# Side-chain substitutions in a minibinder against SecB

The target was the protein-export chaperone SecB from Bacillota.

Target sequence: MKPSNFQFVNPYLEELYFVENHNFDANQTEFEMQNSFNVQTKRSKDDNRAKVELTLEINMDNEKAPFKLRIKVSSDFKWENLDGKTLESLLKFNAPALLLGYMRPIVANITNSSKFPVYNLPFINFTE

Starting minibinder: GPRYTLRELEAKLESDDPDDIVLAQAAIEFAYMAAGLGLDEPFTMSFDYELADGSIVTSKRVESLSVEKRDGYTIYRLRVLGQEFDVIIDYDRN

The two are predicted to dock like this:
Amino acid sequence: MKPSNFQFVNPYLEELYFVENHNFDANQTEFEMQNSFNVQTKRSKDDNRAKVELTLEINMDNEKAPFKLRIKVSSDFKWENLDGKTLESLLKFNAPALLLGYMRPIVANITNSSKFPVYNLPFINFTE
Amino acid sequence: GPRYTLRELEAKLESDDPDDIVLAQAAIEFAYMAAGLGLDEPFTMSFDYELADGSIVTSKRVESLSVEKRDGYTIYRLRVLGQEFDVIIDYDRN
Repeated sequence: MKPSNFQFVNPYLEELYFVENHNFDANQTEFEMQNSFNVQTKRSKDDNRAKVELTLEINMDNEKAPFKLRIKVSSDFKWENLDGKTLESLLKFNAPALLLGYMRPIVANITNSSKFPVYNLPFINFTE
Repeated sequence: GPRYTLRELEAKLESDDPDDIVLAQAAIEFAYMAAGLGLDEPFTMSFDYELADGSIVTSKRVESLSVEKRDGYTIYRLRVLGQEFDVIIDYDRN
């Protein structure tokens, strides 16, 4: 749930790096994916604004993987008259989850466009 | 190791022990992200909160060491600042 006094712009793709491993055995069907996430929140000192960035790296340090992917999605948030606990919850918990939702289909489309099988981020189905 | 629900982690935010607060914040931030993931494998997350001038207010690293799925809930074994614990996330709550 998002309070009416907490606003964001549509998330945007800030960074995308995808490289296929031309040395990967195309007949190999099993390999270990290596996922690392970073959430960075940059809070303004002087007004009620913050930027939240979600970065995902897949296989960036694994030369044996079928591909390497780095992707960053960001959004800007503004608010009025929120107590500190509510604001902290929205920025630290809800905003990164929103960004993940925007990021997931992009990752799926990029990997689906490669010569390898699609590697979606694993997920548990949720009712929204 | 100790095992916490999300509600128990939220209660630890009121602790007098700074280590409890850091552990709880990191685990809660992880739990919200994990709700959208459902990973069956180890992975890492980091959470950095800073002011626009680049000064760091907090920085937290969470390692997800294992995932155990049950009927109606999931157990994540986490490591934060060298401490290992489980977080129970009940996906039946809406």

All structures were computed, and every effect on binding is a prediction untested by experiment.

(1) Y32L+M33S altered the binder's second helix, where Y32 lay against target F93 and M33 against target L54, P96 and L100. The pair was predicted to be strongly deleterious, and the mutant could not be placed reliably on SecB. Smaller side chains probably left this hydrophobic surface poorly covered, although neither substitution was tried alone.

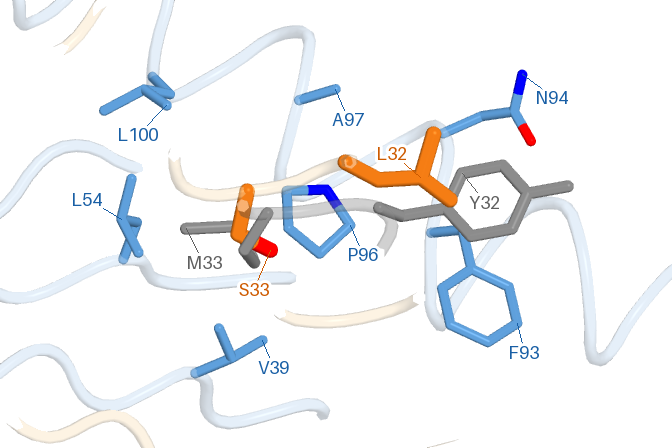
Y32L+M33S near target L54, F93, P96 and L100, with old side chains gray, new ones orange and target residues blue. Throughout, dashed lines are the polar contacts of just the one model drawn; the description keeps to bonds found in a majority of the models.

(2) E41L replaced a binder loop glutamate that only grazed target E32 and M33. The prediction was strongly deleterious. Leucine reached target P122, so the contacts offer no clear explanation; this loop position may prefer a polar residue.

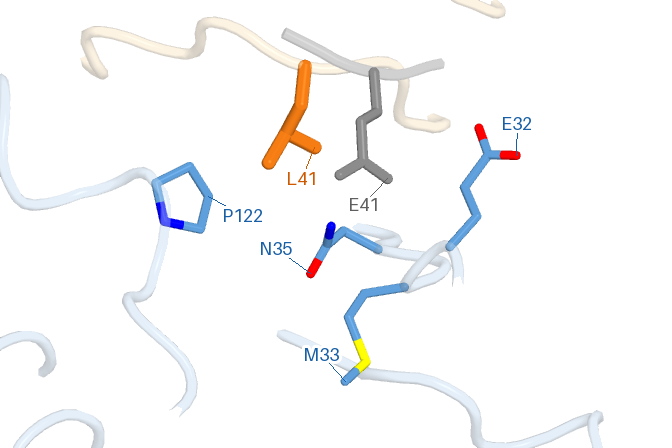
E41L with target E32, M33, N35 and P122.

(3) L39F enlarged a residue in the same loop that rested on target P122. This mutant was predicted to be strongly deleterious. The ring met target N35 and F123 instead, and binder Q25 gained a hydrogen bond to target E88, while binder Y49 lost one to target R43. A broad, rigid ring may have shifted the binder's seating.

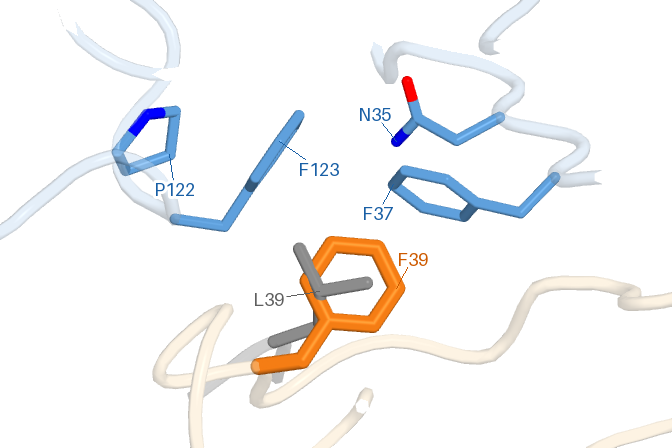
L39F among target N35, F37, P122 and F123.

(4) E29I changed a second-helix residue that lay along target K92 and F93. A strongly deleterious effect was predicted, with no dependable binding arrangement. Isoleucine lacks the negative charge that plausibly suited the neighboring lysine, and its branching is less favorable in a helix.

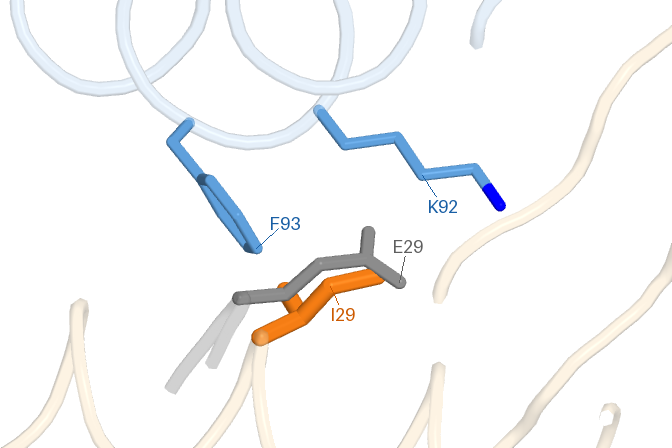
E29I beside target K92 and F93.

(5) L37D+K69R combined a change at a loop leucine, which touched target F37 and L100, with one at a second-strand lysine that had no consistent target partner. Together they were predicted to be deleterious. D37 formed a salt bridge with target R104, and R69 stayed out of contact. The ion pair probably did not repay the lost hydrophobic packing, though K69R may have contributed.

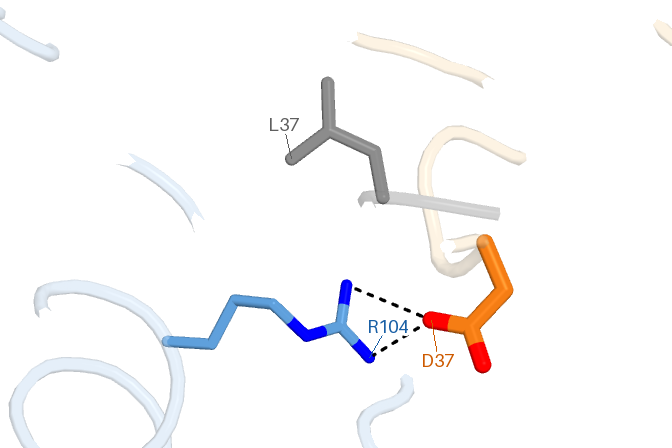
L37D near target R104, with the old binder superimposed on the new pose.

(6) D48G removed a side chain from the binder's first strand. D48 had hydrogen-bonded to target N38 and lain against Q40, while its backbone paired with target V39 and T41. The removal was predicted to be strongly deleterious. Glycine kept only the backbone bonds, and its flexibility probably also destabilized the strand.

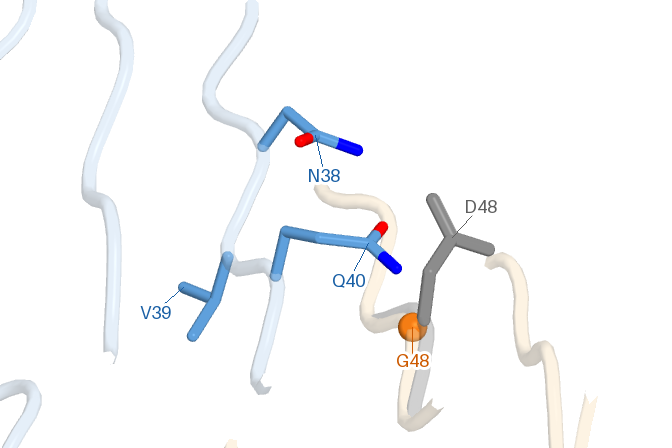
D48G opposite target N38, V39 and Q40.

(7) D48F put an aromatic ring at the same position, in place of the aspartate contacting target N38 and Q40. The modeled effect was strongly deleterious, and the binder's placement became uncertain. A bulky nonpolar group was presumably a poor match for these amide side chains.

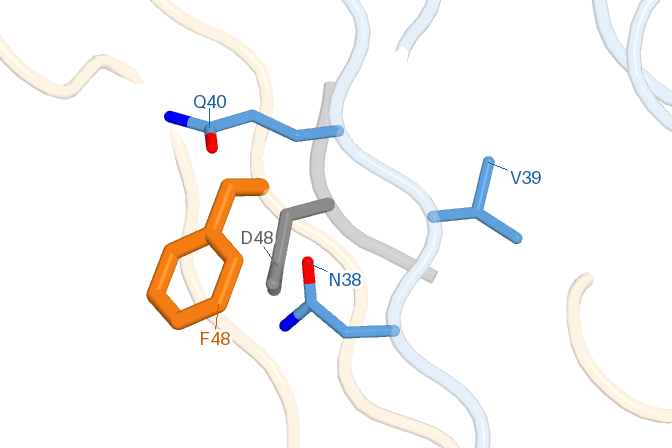
D48F opposite target N38, V39 and Q40.

(8) L39M+S46L changed the loop contact with target P122 and a first-strand serine, which hydrogen-bonded to target N38 and paired through its backbone with F37 and V39. The combination was predicted to be deleterious. M39 spread across target N35, F37 and P122, while L46 kept the backbone pairing and leaned on N38 without a hydrogen bond. That lost bond may have mattered, but the two effects could not be separated.

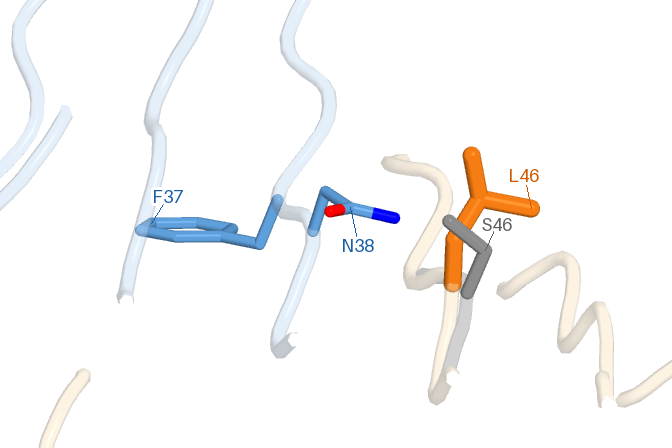
S46L beside target F37 and N38.

(9) S46P replaced that serine, whose backbone bonded to target F37 and V39, with proline. The substitution was predicted to be strongly deleterious, and no trustworthy complex emerged. Proline has no amide hydrogen to donate and restricts the backbone, so it probably broke the pairing between binder and target strands.

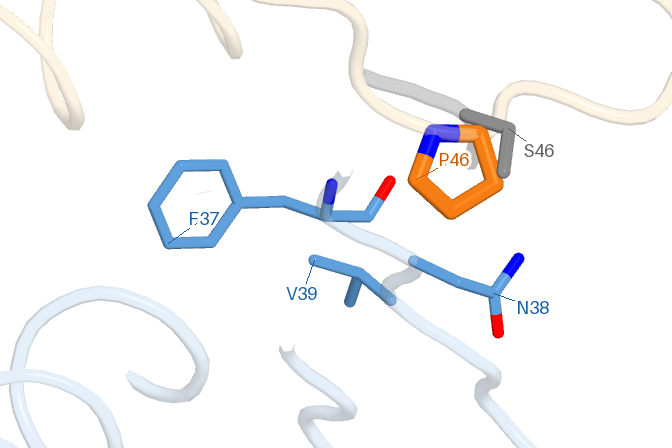
S46P near target F37, N38 and V39, with the mutant superimposed on the earlier design's pose.

(10) Q25E introduced a charge in the second helix, where glutamine only brushed target E88 and K92. It was predicted to be beneficial, and the mutant became the baseline. E25 formed a salt bridge with target K92 and lay against K92 and F93, while binder L39 gained contact with target N35 and F37. Attraction to the lysine apparently outweighed repulsion from nearby target E88.

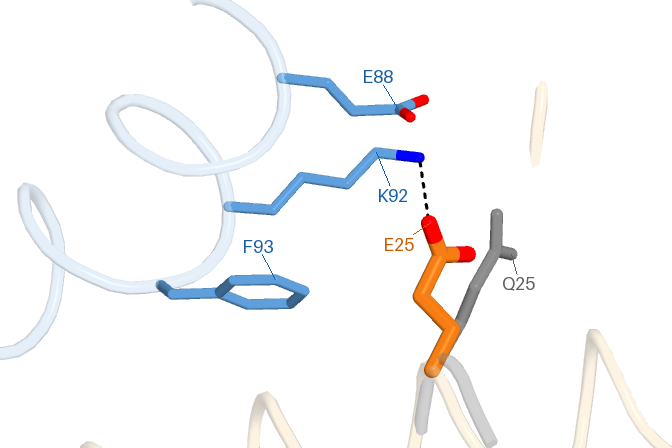
Q25E with target E88, K92 and F93.

(11) G36D added a side chain to a second-helix glycine that, in this baseline, only skimmed target I124. The effect was predicted to be neutral, and the baseline was retained. D36 had a backbone hydrogen bond to target R104, as glycine had in the starting design. Losses elsewhere may have offset it: the salt bridge from binder E14 to target K85, and the packing of binder E25 and L39 against target K92 and N35, respectively.

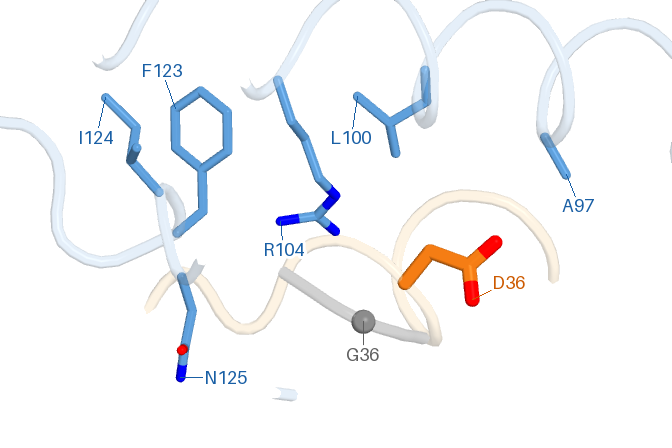
G36D near target L100, R104, F123 and I124.

(12) D48N+L51V altered the first strand at the aspartate facing target N38 and Q40 and at a leucine in marginal contact with target R43. Predicted to be beneficial, both substitutions entered the baseline. N48 kept the strand pairing and Q40 contact but hydrogen-bonded to the backbone of target V39 instead of to N38, and V51 settled against R43. Binder Y32, Y49 and D53 gained contacts with target N94, L91 and K45, respectively, while L39 lost target N35 and F37 and binder T44 lost a hydrogen bond to target S36. Asparagine's ability to donate a hydrogen bond and valine's preference for strands could each have helped; neither was isolated.

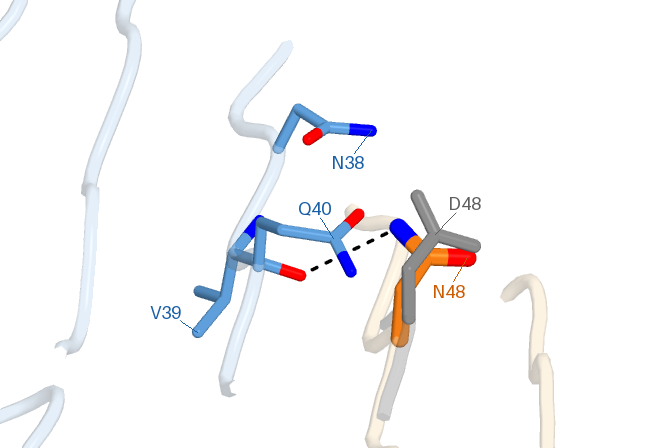
D48N opposite target N38, V39 and Q40.

(13) L39I exchanged the loop leucine, which now rested on target F123, for its isomer. The prediction was beneficial, and I39 was carried into the baseline. Isoleucine kept F123 and added target N35 and F37, while binder E41 came against target E32. Branching close to the backbone probably fitted this site better than leucine or phenylalanine had.

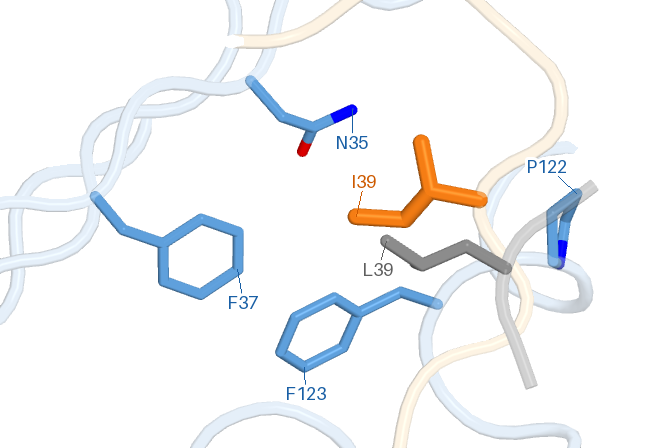
L39I among target N35, F37, P122 and F123.

(14) I28Y+R93K changed a second-helix isoleucine lying against target F93 and a binder loop arginine with no lasting target contact. This mutant was predicted to be strongly deleterious. Y28 still met F93, binder K93 found no partner, and binder E41 lost target E32. The contacts explain little; tyrosine may have been too bulky, but it was not tried alone.

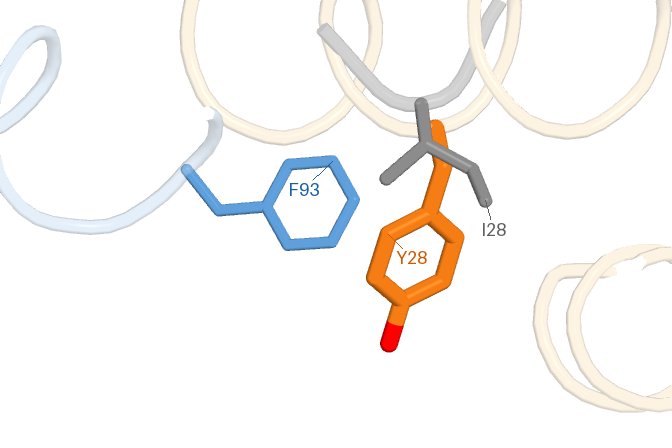
I28Y beside target F93.

(15) I39H placed a polar ring where isoleucine touched target N35, F37 and F123. A deleterious effect was predicted. Histidine made only glancing contact with F123, and binder E41 lost target E32, although binder L37 reached target F126. As with phenylalanine, a flat ring seemed to fit less well than an aliphatic chain.

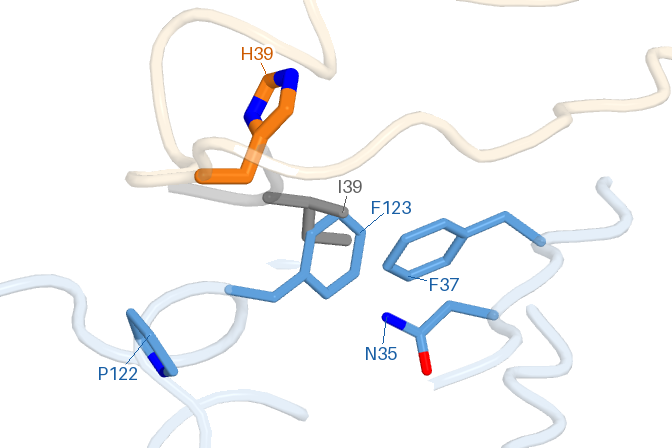
I39H among target N35, F37, P122 and F123.

(16) E29Y replaced the helix glutamate adjoining target K92 and F93. The substitution was predicted to be strongly deleterious. Tyrosine retained F93 but not K92, and binder Y32, I39 and E41 lost contact with target N94, F37 and E32, respectively. Together with E29I, this suggested that a flexible acidic side chain suited the site beside K92.

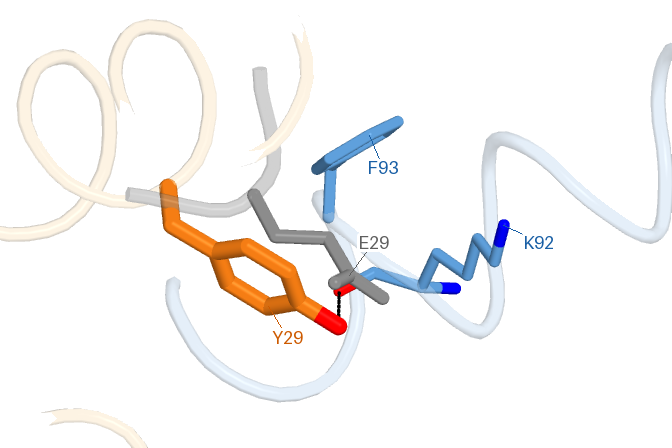
E29Y beside target K92 and F93.

(17) E41V shortened the loop residue that lay against target E32. It was predicted to be deleterious. Valine touched target F123 and binder M33 gained target F37, but binder I39 lost both N35 and F37. As with E41L, a new hydrophobic contact brought no advantage, possibly because removing the glutamate disturbed the loop.

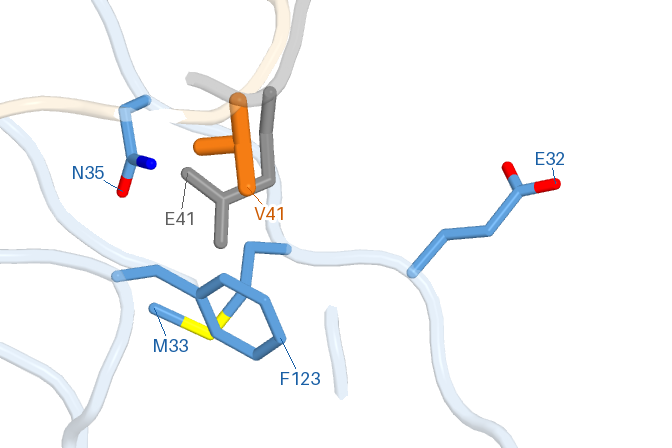
E41V with target E32, M33, N35 and F123.

The best design was the baseline established in paragraph 13, carrying Q25E+L39I+D48N+L51V. Its interface was modeled with confidence, and its predicted binding was far better than that of the starting design.

Final minibinder: GPRYTLRELEAKLESDDPDDIVLAEAAIEFAYMAAGLGIDEPFTMSFNYEVADGSIVTSKRVESLSVEKRDGYTIYRLRVLGQEFDVIIDYDRN

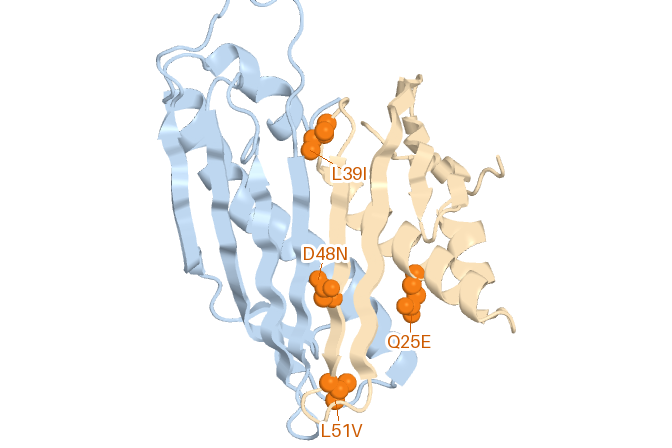
The final complex, with the target pale blue, the binder pale orange and side chains that differ from the start as orange spheres.

The predictions favored a binder that paired its first strand with the target strand running from N35 to R43, through backbone hydrogen bonds at binder positions 44, 46, 48, 50 and 52. Along it, binder F43, M45, F47 and Y49 supplied nonpolar contacts. The preferred strand had small polar residues at 46 and 48, facing target N38 and Q40, with N48 accompanied by V51 against target R43. Proline at 46 and glycine or phenylalanine at 48 were disfavored.

Beside the strand, the models favored hydrophobic cover from the second helix and following loop: binder I28 and Y32 on target F93, M33 on target L54, P96 and L100, and L37 on target F37, L100 and F123. Mutants that changed these residues fared worse, though each carried two substitutions. Position 39 did best with isoleucine and poorly with rings.

Acidic residues suited the target's lysines, with binder E25 and E29 near K92, E14 near K85 and D53 near K45. The predictions argued against replacing binder E29 or E41 with hydrophobic residues, even where the replacement made a new contact.